# Mutating an antibody Fv against a winged helix-turn-helix regulator

The target is a winged helix-turn-helix transcriptional regulator from Eubacteriales.

Target sequence: MTQKNDFYDENAELLKALSNPTRLKIICLLSENKCNVVSIETSLGIKQSNISRQLFVLKSAGIVKGEREGNEIFYEIINEKVIRLVNCLEN

Starting Fv, numbered sequentially along each chain: VH: QVQLVQSGAEVKKPGASVKVSCKASGYTSLNFLIHWVRQAPGQRLEWMGWIWMADGGARYSQKFQDRVTITRDTSTTTAYMELSSLRSEDTAVYYCALLNYLLGLGGRGIWGQGTMVTVSS VL: DIVMTQSPDSLAVSLGERATINCKSSQSLLSSSYNRNELAWYQQKPGQPPNLLIYWASTRHSGVPDRFSGSGSGTDFTLTISSLQAEDVAVYYCHQYYSSSYTFGGGTKVEIK

Backbone model:
Amino acid sequence: MTQKNDFYDENAELLKALSNPTRLKIICLLSENKCNVVSIETSLGIKQSNISRQLFVLKSAGIVKGEREGNEIFYEIINEKVIRLVNCLEN
Amino acid sequence: QVQLVQSGAEVKKPGASVKVSCKASGYTSLNFLIHWVRQAPGQRLEWMGWIWMADGGARYSQKFQDRVTITRDTSTTTAYMELSSLRSEDTAVYYCALLNYLLGLGGRGIWGQGTMVTVSS
Amino acid sequence: DIVMTQSPDSLAVSLGERATINCKSSQSLLSSSYNRNELAWYQQKPGQPPNLLIYWASTRHSGVPDRFSGSGSGTDFTLTISSLQAEDVAVYYCHQYYSSSYTFGGGTKVEIK
Repeated sequence: MTQKNDFYDENAELLKALSNPTRLKIICLLSENKCNVVSIETSLGIKQSNISRQLFVLKSAGIVKGEREGNEIFYEIINEKVIRLVNCLEN
Repeated sequence: QVQLVQSGAEVKKPGASVKVSCKASGYTSLNFLIHWVRQAPGQRLEWMGWIWMADGGARYSQKFQDRVTITRDTSTTTAYMELSSLRSEDTAVYYCALLNYLLGLGGRGIWGQGTMVTVSS
Repeated sequence: DIVMTQSPDSLAVSLGERATINCKSSQSLLSSSYNRNELAWYQQKPGQPPNLLIYWASTRHSGVPDRFSGSGSGTDFTLTISSLQAEDVAVYYCHQYYSSSYTFGGGTKVEIK
């Protein structure tokens, strides 16, 4: 059953989503301010098509979400566990 | 935690440019934003923009985007804010700051000491 | 941009009395992601940079005395100084970080009556 198995499966999936240098860079930036794809591109020097793919992975893993602000979609981290993990890695 | 030390006060004539520096120390990585905020005498704080120190990408407020350039030098871990075509209403204290309330990496609500820029004829 | 409106512009309060400062935003600051309001309060004394008091609308920053508290949600926020001390004479600013473009309130000057 049980809830312990869900814990390990869920966190393993979370860690898989974070095990990519580009996705880690995106997470570090988003921990500082919410950003649209253009801002992520200009800030990190990574092409928009790659960023969109990485955001899709992060979104599918429940780590980020997009919210519309006017005509743009801004992304933010929604998983506080990820924020704490990044803090540990920066330490 | 990160500490921010800014360059000294400046007096400029209208039409000139000013470049204020902000040196960071006490960091463990370059994965943080340095924000620039100004305050004219007796007025509210105005956000001008930020720079991602690791890769140097910058974002600007709409009000300042035509006159402000924010850059950094990773070898000295220093951010720079340059404001061009100065007018008398640009007389203000210019601050650099760490404004990350979510993680607090580098420090939550850490400000430089401020740089007074006076624009007068 | 999100407009931040503070009231009053200035406030005179006797030592040991309660000071109440209001801040209103032109749109909700409540993050659906964190279920918290992305609003901070700063104290600023003459010739000094701003000093962080409160973030997430109600979370007291490390080292800030217990007499400072923040409350409110959505568009209406309050900073309360429960027992004003001499060292609390300053200008107080609210600040929203909900938008990618940050804005600040006009400030409230707190003085001793």

All structures and binding effects described here are computed predictions, not laboratory measurements.

## Step 1: H:Leu103Tyr

H:Leu103, in CDR-H3, packs against target Ser31, Ile83 and Asn87 (H: and L: mark the binder's heavy and light chains; unprefixed residues are the target's). Its mutation to tyrosine is predicted to be roughly binding-neutral, so the starting design remains the baseline. The ring keeps Ser31 and Ile83 but loses Asn87, apparently offering little that leucine does not.

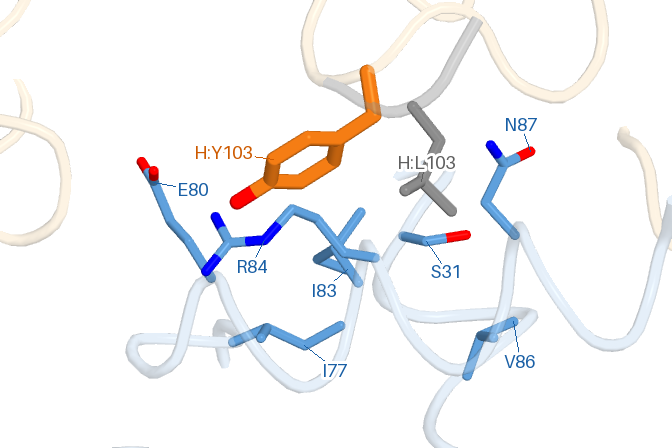
H:Leu103Tyr near Ser31, Ile83 and Asn87, with the old side chain gray, the new one orange and target residues blue. The close-ups each come from a single predicted structure, whose polar contacts are dashed; a bond that most other predictions lack is treated as absent in the text.

## Step 2: H:Leu102Arg

The neighboring H:Leu102 rests on Ile83. Arginine here pushes predicted binding upward and enters the baseline. It only grazes Glu32 and Asn33, while elsewhere H:Arg59 gains packing on Phe74 and L:Ser100 a hydrogen bond to Glu69. A long, polar side chain may suit the Glu32 region, although such slight contact does not fully explain the gain.

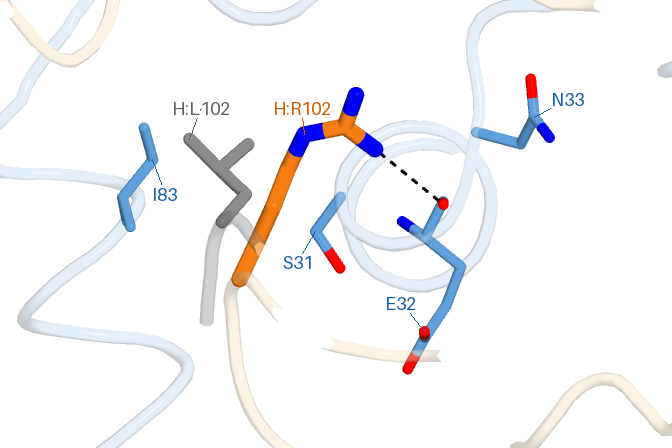
H:Leu102Arg with Glu32, Asn33 and Ile83.

## Step 3: H:Trp50Thr and H:Trp52Phe

In CDR-H2, H:Trp50 covers Leu29 and Cys35, and H:Trp52 covers Cys28, Leu29, Ser43 and Leu44. According to the model, changing them to threonine and phenylalanine severely compromises binding, and the pair is rejected. No reliable pose emerges. This largely hydrophobic patch probably needs broad indole rings, though the two losses cannot be separated.

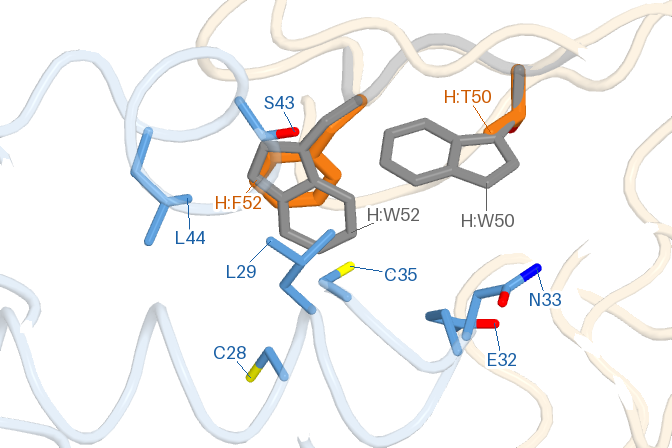
H:Trp50Thr and H:Trp52Phe laid onto the earlier pose, near Cys28, Leu29, Cys35 and Leu44.

## Step 4: H:Asp55Glu and H:Leu103Tyr

H:Asp55, in CDR-H2, lies against Leu44, and H:Leu103 against Ser31 and Ile83. Glutamate and tyrosine together render the modelled binder far stickier toward the target, and both join the baseline.

H:Glu55 forms a salt bridge with Lys25, plausibly because its extra methylene extends the carboxylate's reach. H:Tyr103 keeps the packing and adds a hydrogen bond to the Ile77 backbone. H:Asn31 also gains bonds to Ser31 and the Cys28 backbone. Tyrosine alone changed little in step 1, but that was before H:Arg102 arrived, so neither mutation can take sole credit.

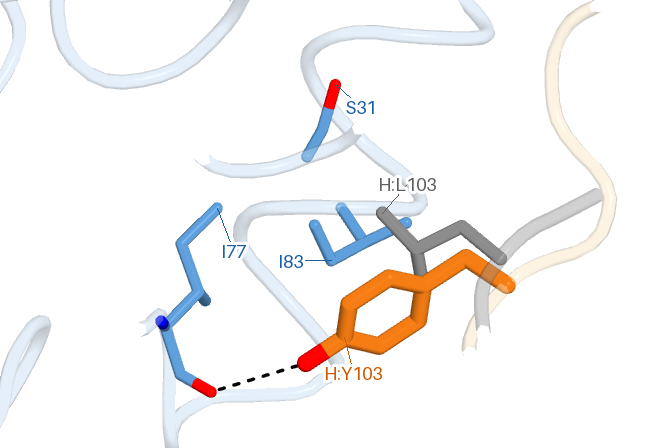
H:Leu103Tyr with Ser31, Ile77 and Ile83, the old binder laid onto the new pose.

## Step 5: L:Ser33Arg

L:Ser33, in CDR-L1, hydrogen-bonds to Glu76 on a target strand. With arginine in its place, predicted binding drops steeply, and the baseline stands. The complex cannot be placed with confidence. Although arginine complements glutamate in charge, it may be too long for a spot where serine already reaches its partner.

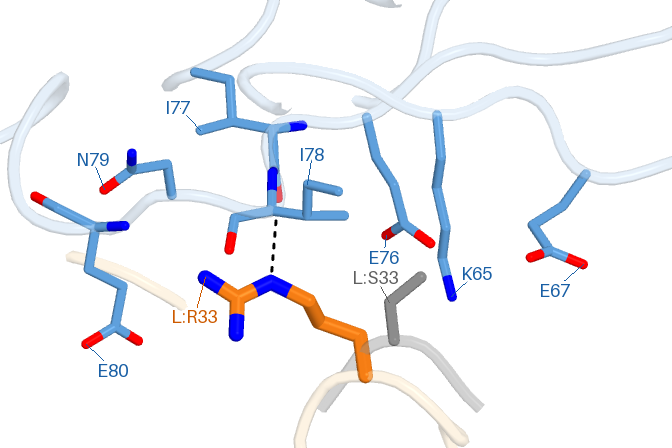
L:Ser33Arg near Lys65, Glu67 and Glu76.

## Step 6: H:Gly57Asp

H:Gly57, in CDR-H2, just brushes the helical residues Thr42 and Ser43. Mutation to aspartate is a large loss for predicted binding and is discarded. Again no trustworthy pose is found. There may be little room beside the helix, or the loop may need a backbone conformation that favors glycine.

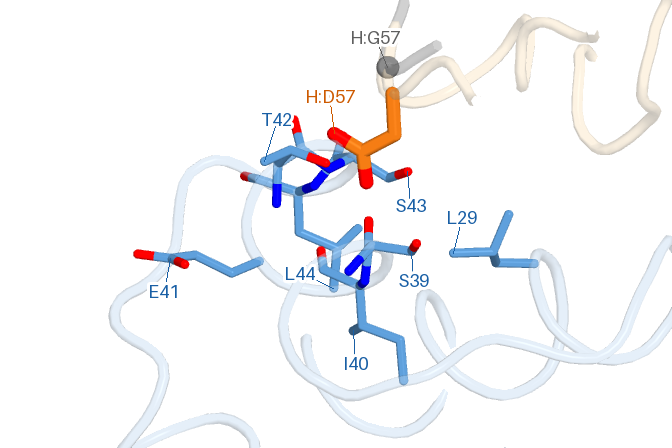
H:Gly57Asp laid onto the earlier pose, beside Thr42 and Ser43.

## Step 7: H:Arg102Thr

In the current baseline, H:Arg102 hydrogen-bonds to Asn33 and sits near the like-charged Lys34. Threonine pushes computed binding downward, so arginine stays. The shorter residue makes only glancing contact with Ile83, and H:Tyr103 loses its bond to Ile77. Like leucine earlier, threonine seems unable to engage the Asn33 loop, which may matter more than relieving charge repulsion.

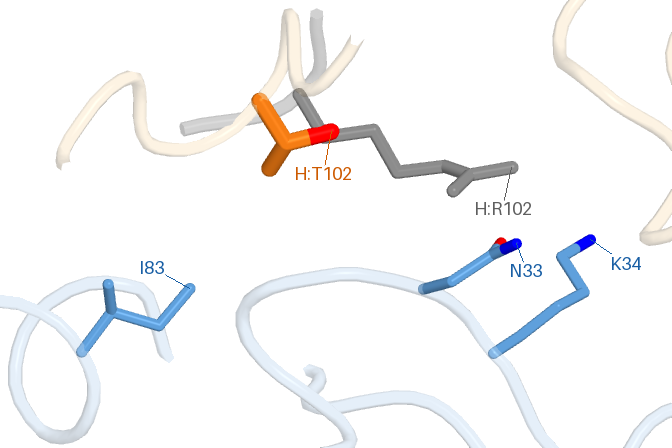
H:Arg102Thr with Asn33, Lys34 and Ile83.

## Step 8: H:Gly57Ala

H:Gly57, at the edge of Thr42 and Ser43, now receives a single methyl group. In the prediction, alanine appears to compromise binding badly, and glycine is retained. The methyl packs on Ser43, but the bonds from H:Asn31 to Ser31 and from L:Ser99 to Glu69 disappear. Since neutral and acidic replacements both fare poorly, crowding or backbone geometry is a likelier cause than charge.

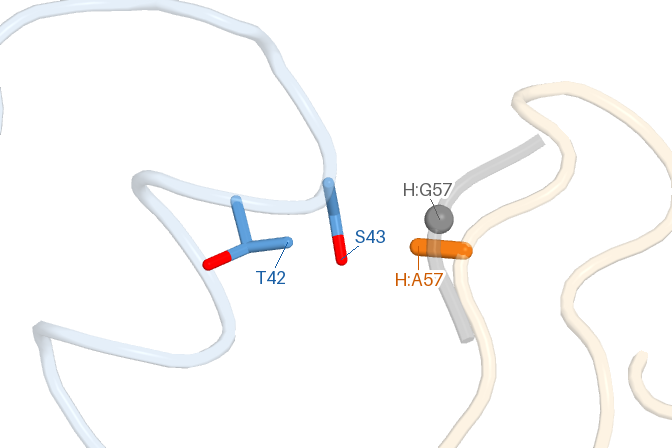
H:Gly57Ala beside Thr42 and Ser43.

## Step 9: L:Tyr34Gly and L:Ser99Phe

L:Tyr34, in CDR-L1, hydrogen-bonds to the Ile77 backbone, and L:Ser99, in CDR-L3, to Glu69. Glycine and phenylalanine at these positions leave the binder less sticky in the model and are not kept. L:Gly34 makes no lasting contact. L:Phe99 packs on Glu69 and Phe74, while L:Ser100 loses its hold on both. A new salt bridge from L:Glu38 to Lys34 apparently cannot offset the lost hydrogen bonds, though either mutation could be responsible.

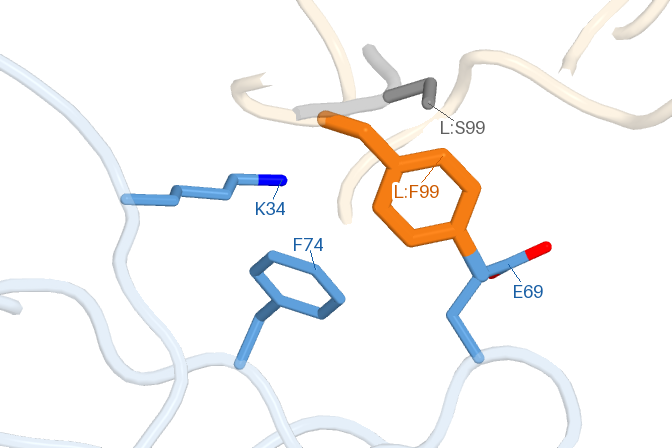
L:Ser99Phe with Lys34, Glu69 and Phe74.

## Step 10: H:Leu33Ala

H:Leu33, in CDR-H1, packs on Glu32 and bonds to it through the backbone. Given alanine, predicted binding drops, and leucine stays. Alanine still touches Glu32 but lacks the backbone bond. H:His35 and H:Trp50 gain contacts with Glu32, while H:Asn31 loses its bonds to Cys28 and Ser31. Leucine's bulk probably keeps these neighbors in register.

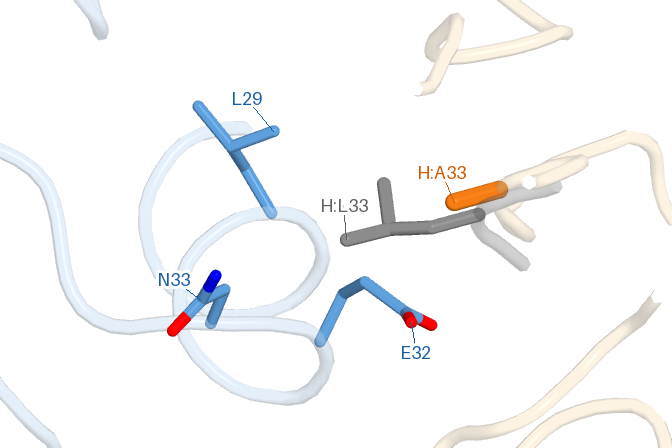
H:Leu33Ala with Leu29, Glu32 and Asn33.

## Step 11: L:Ser99Asn

L:Ser99, hydrogen-bonded to Glu69, is now changed alone. Asparagine is a loss for modelled binding, leaving the baseline unchanged. It scarcely reaches Lys34 and Glu69, and L:Ser100 also loses its bonds to Glu69. As with phenylalanine, a larger residue seems to disturb this small polar network.

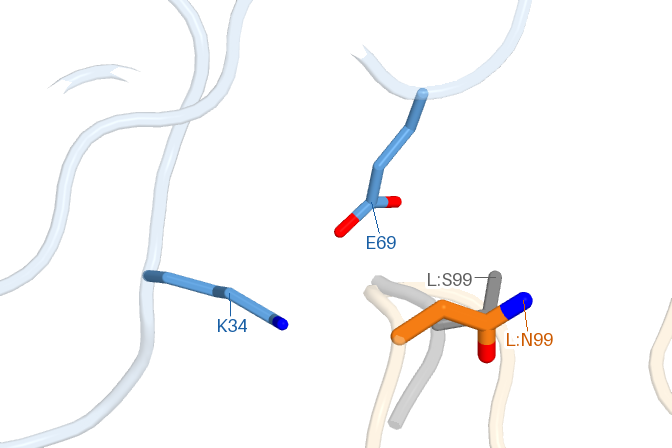
L:Ser99Asn with Lys34 and Glu69.

## Step 12: L:Ser100Met

L:Ser100, in CDR-L3, bonds to Glu69 through both side chain and backbone, and touches Phe74. Methionine pushes predicted binding upward and is carried forward. It packs across Lys34, Cys35, Asn36 and Phe74, and L:Glu38 gains a salt bridge with Lys34. Positions L:99 and L:100 both give up their Glu69 bonds, which suggests these are dispensable when a flexible, nonpolar side chain supplies enough packing in exchange.

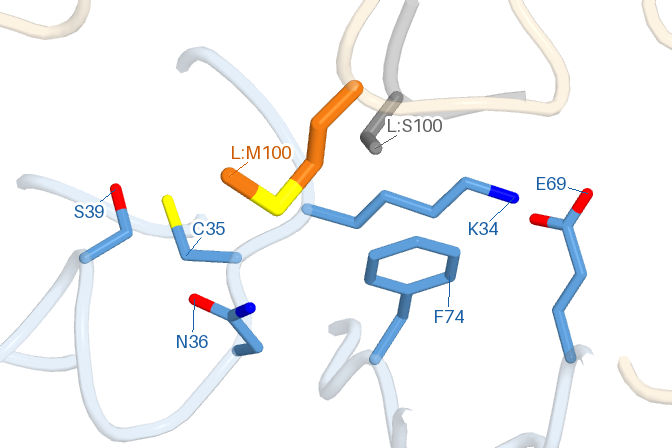
L:Ser100Met with Lys34, Cys35, Asn36, Glu69 and Phe74.

## Step 13: H:Gly109Ser

H:Gly109, in CDR-H3, has no persistent contact with the target. By the model's estimate, serine appears to compromise binding, and it is dropped. Serine makes no stable contact either, yet H:Arg102 loses its packing on Lys34, and H:Tyr103 releases Ser31 and Ile77. The effect is presumably indirect, through the shape of the loop.

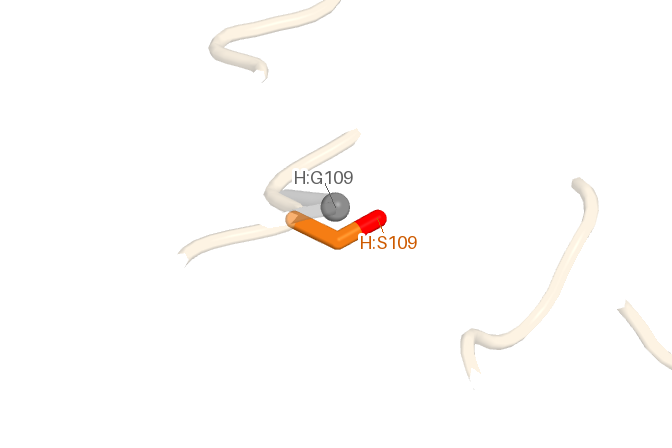
H:Gly109Ser, with no target residue close enough to be drawn.

## Step 14: H:Ser29Phe and H:Tyr103Arg

H:Ser29, in CDR-H1, lies against Glu90, while H:Tyr103 packs on Ser31 and Ile83 and bonds to Ile77. Phenylalanine and arginine together make the predicted binder less sticky, so the baseline holds. H:Phe29 still packs on Glu90. H:Arg103 forms salt bridges with Glu32 and Glu90 and a hydrogen bond to Asn87, but abandons Ile83 and Ile77. H:Thr28 and H:Asn31 also lose hydrogen bonds. The new charge pairs may not repay these losses, although neither mutation is isolated.

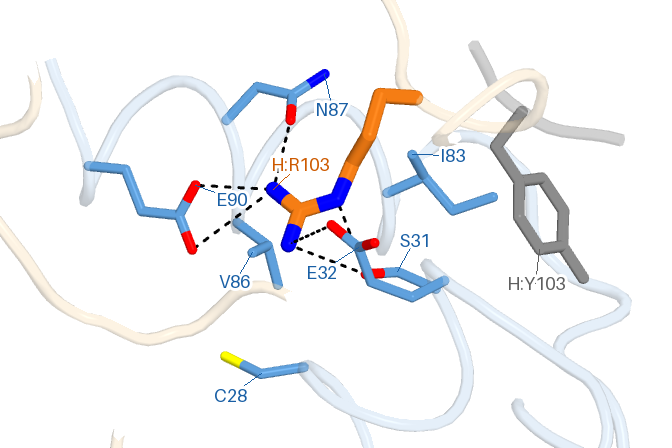
H:Tyr103Arg with Ser31, Glu32, Ile83, Asn87 and Glu90.

## Step 15: H:Leu105Asn and L:Ser32Ile

H:Leu105, in CDR-H3, packs on Ile83 and Asn87, and L:Ser32, in CDR-L1, skims Lys65 and Glu67. With asparagine and isoleucine, expected binding drops, and neither is adopted. H:Asn105 has no steady contact, while L:Ile32 gains a backbone bond to Glu67. Lost nonpolar cover on Ile83 is a plausible cause, but the isoleucine may contribute.

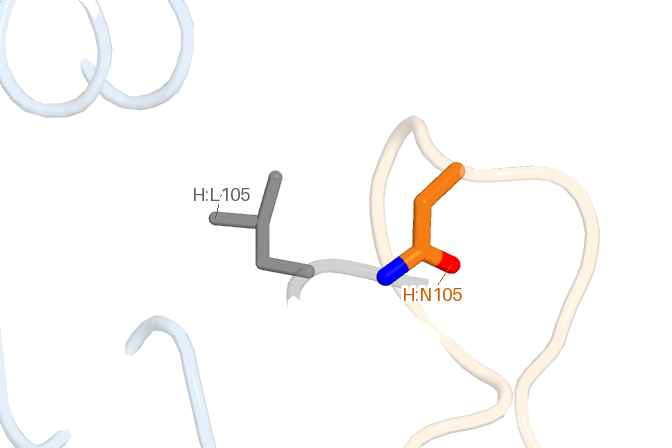
H:Leu105Asn, with the old binder laid onto the new pose and no target residue close enough to be drawn.

## Step 16: H:Arg59Lys and H:Tyr103Leu

H:Arg59, in CDR-H2, makes marginal contact with Ser39, and H:Tyr103 spans Ser31, Ile83 and the Ile77 backbone. Lysine at the first position and a return to leucine at the second are a large loss for predicted binding, and are rejected. Lysine remains marginal at Ser39. Leucine keeps the packing but has no hydroxyl for Ile77, and the bonds from H:Thr28 to Asn91 and from H:Asn31 to Cys28 vanish. This fits a role for tyrosine in this background, without clearing the lysine.

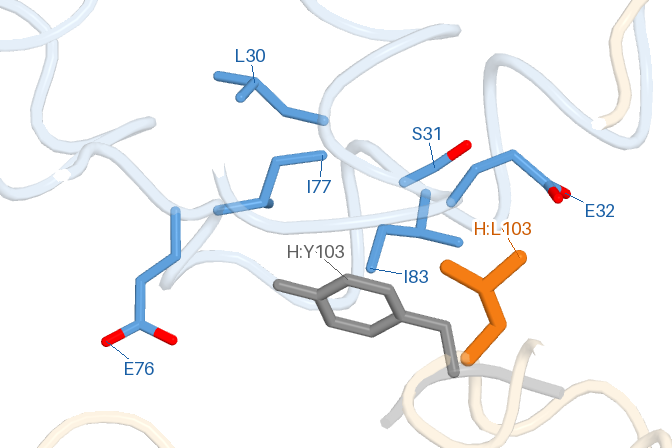
H:Tyr103Leu with Ser31, Ile77 and Ile83.

## The resulting design

The best design is the baseline from step 12, carrying H:Asp55Glu, H:Leu102Arg, H:Leu103Tyr and L:Ser100Met. It is predicted to bind far better than the starting Fv, with moderate confidence in the modelled interface.

Final sequence: VH: QVQLVQSGAEVKKPGASVKVSCKASGYTSLNFLIHWVRQAPGQRLEWMGWIWMAEGGARYSQKFQDRVTITRDTSTTTAYMELSSLRSEDTAVYYCALLNYRYGLGGRGIWGQGTMVTVSS VL: DIVMTQSPDSLAVSLGERATINCKSSQSLLSSSYNRNELAWYQQKPGQPPNLLIYWASTRHSGVPDRFSGSGSGTDFTLTISSLQAEDVAVYYCHQYYSMSYTFGGGTKVEIK

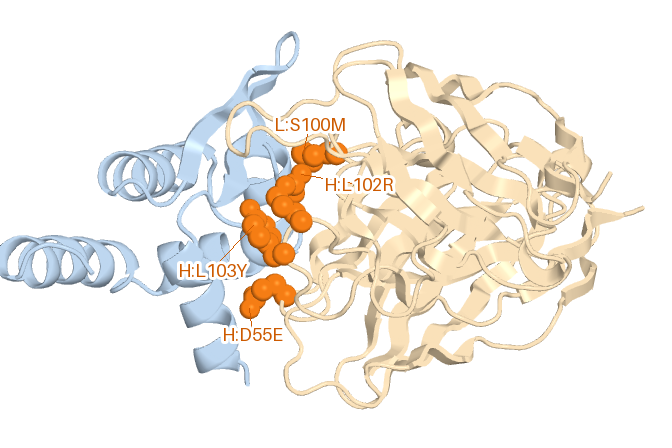
The final complex, with the target pale blue, the binder pale orange and side chains that differ from the start as orange spheres.

## What the target wants from a binder

The predictions favor large aromatic residues, H:Trp50 and H:Trp52, over Cys28, Leu29, Cys35 and Leu44, with H:Glu55 reaching Lys25 at the rim. Around Ser31 and Glu32, they favor the bulk of H:Leu33, alongside hydrogen bonds from H:Asn31 and H:Asn100. Ile83 appears to want nonpolar cover from H:Leu105 and H:Tyr103, and both H:Tyr103 and L:Tyr34 bond to the Ile77 backbone. The loop from Asn33 to Asn36 suits long, flexible side chains: arginine at H:102 and methionine at L:100, the latter extending to Phe74. Several of these preferences rest on paired mutations and are less certain.

The predictions also favor keeping glycine at H:57 and H:109, and serine at L:33 and L:99. They argue against shrinking the tryptophans together, adding even a methyl at H:57, or introducing arginine merely because a glutamate is nearby. An added contact is predicted to be of little use when the surrounding ones come apart.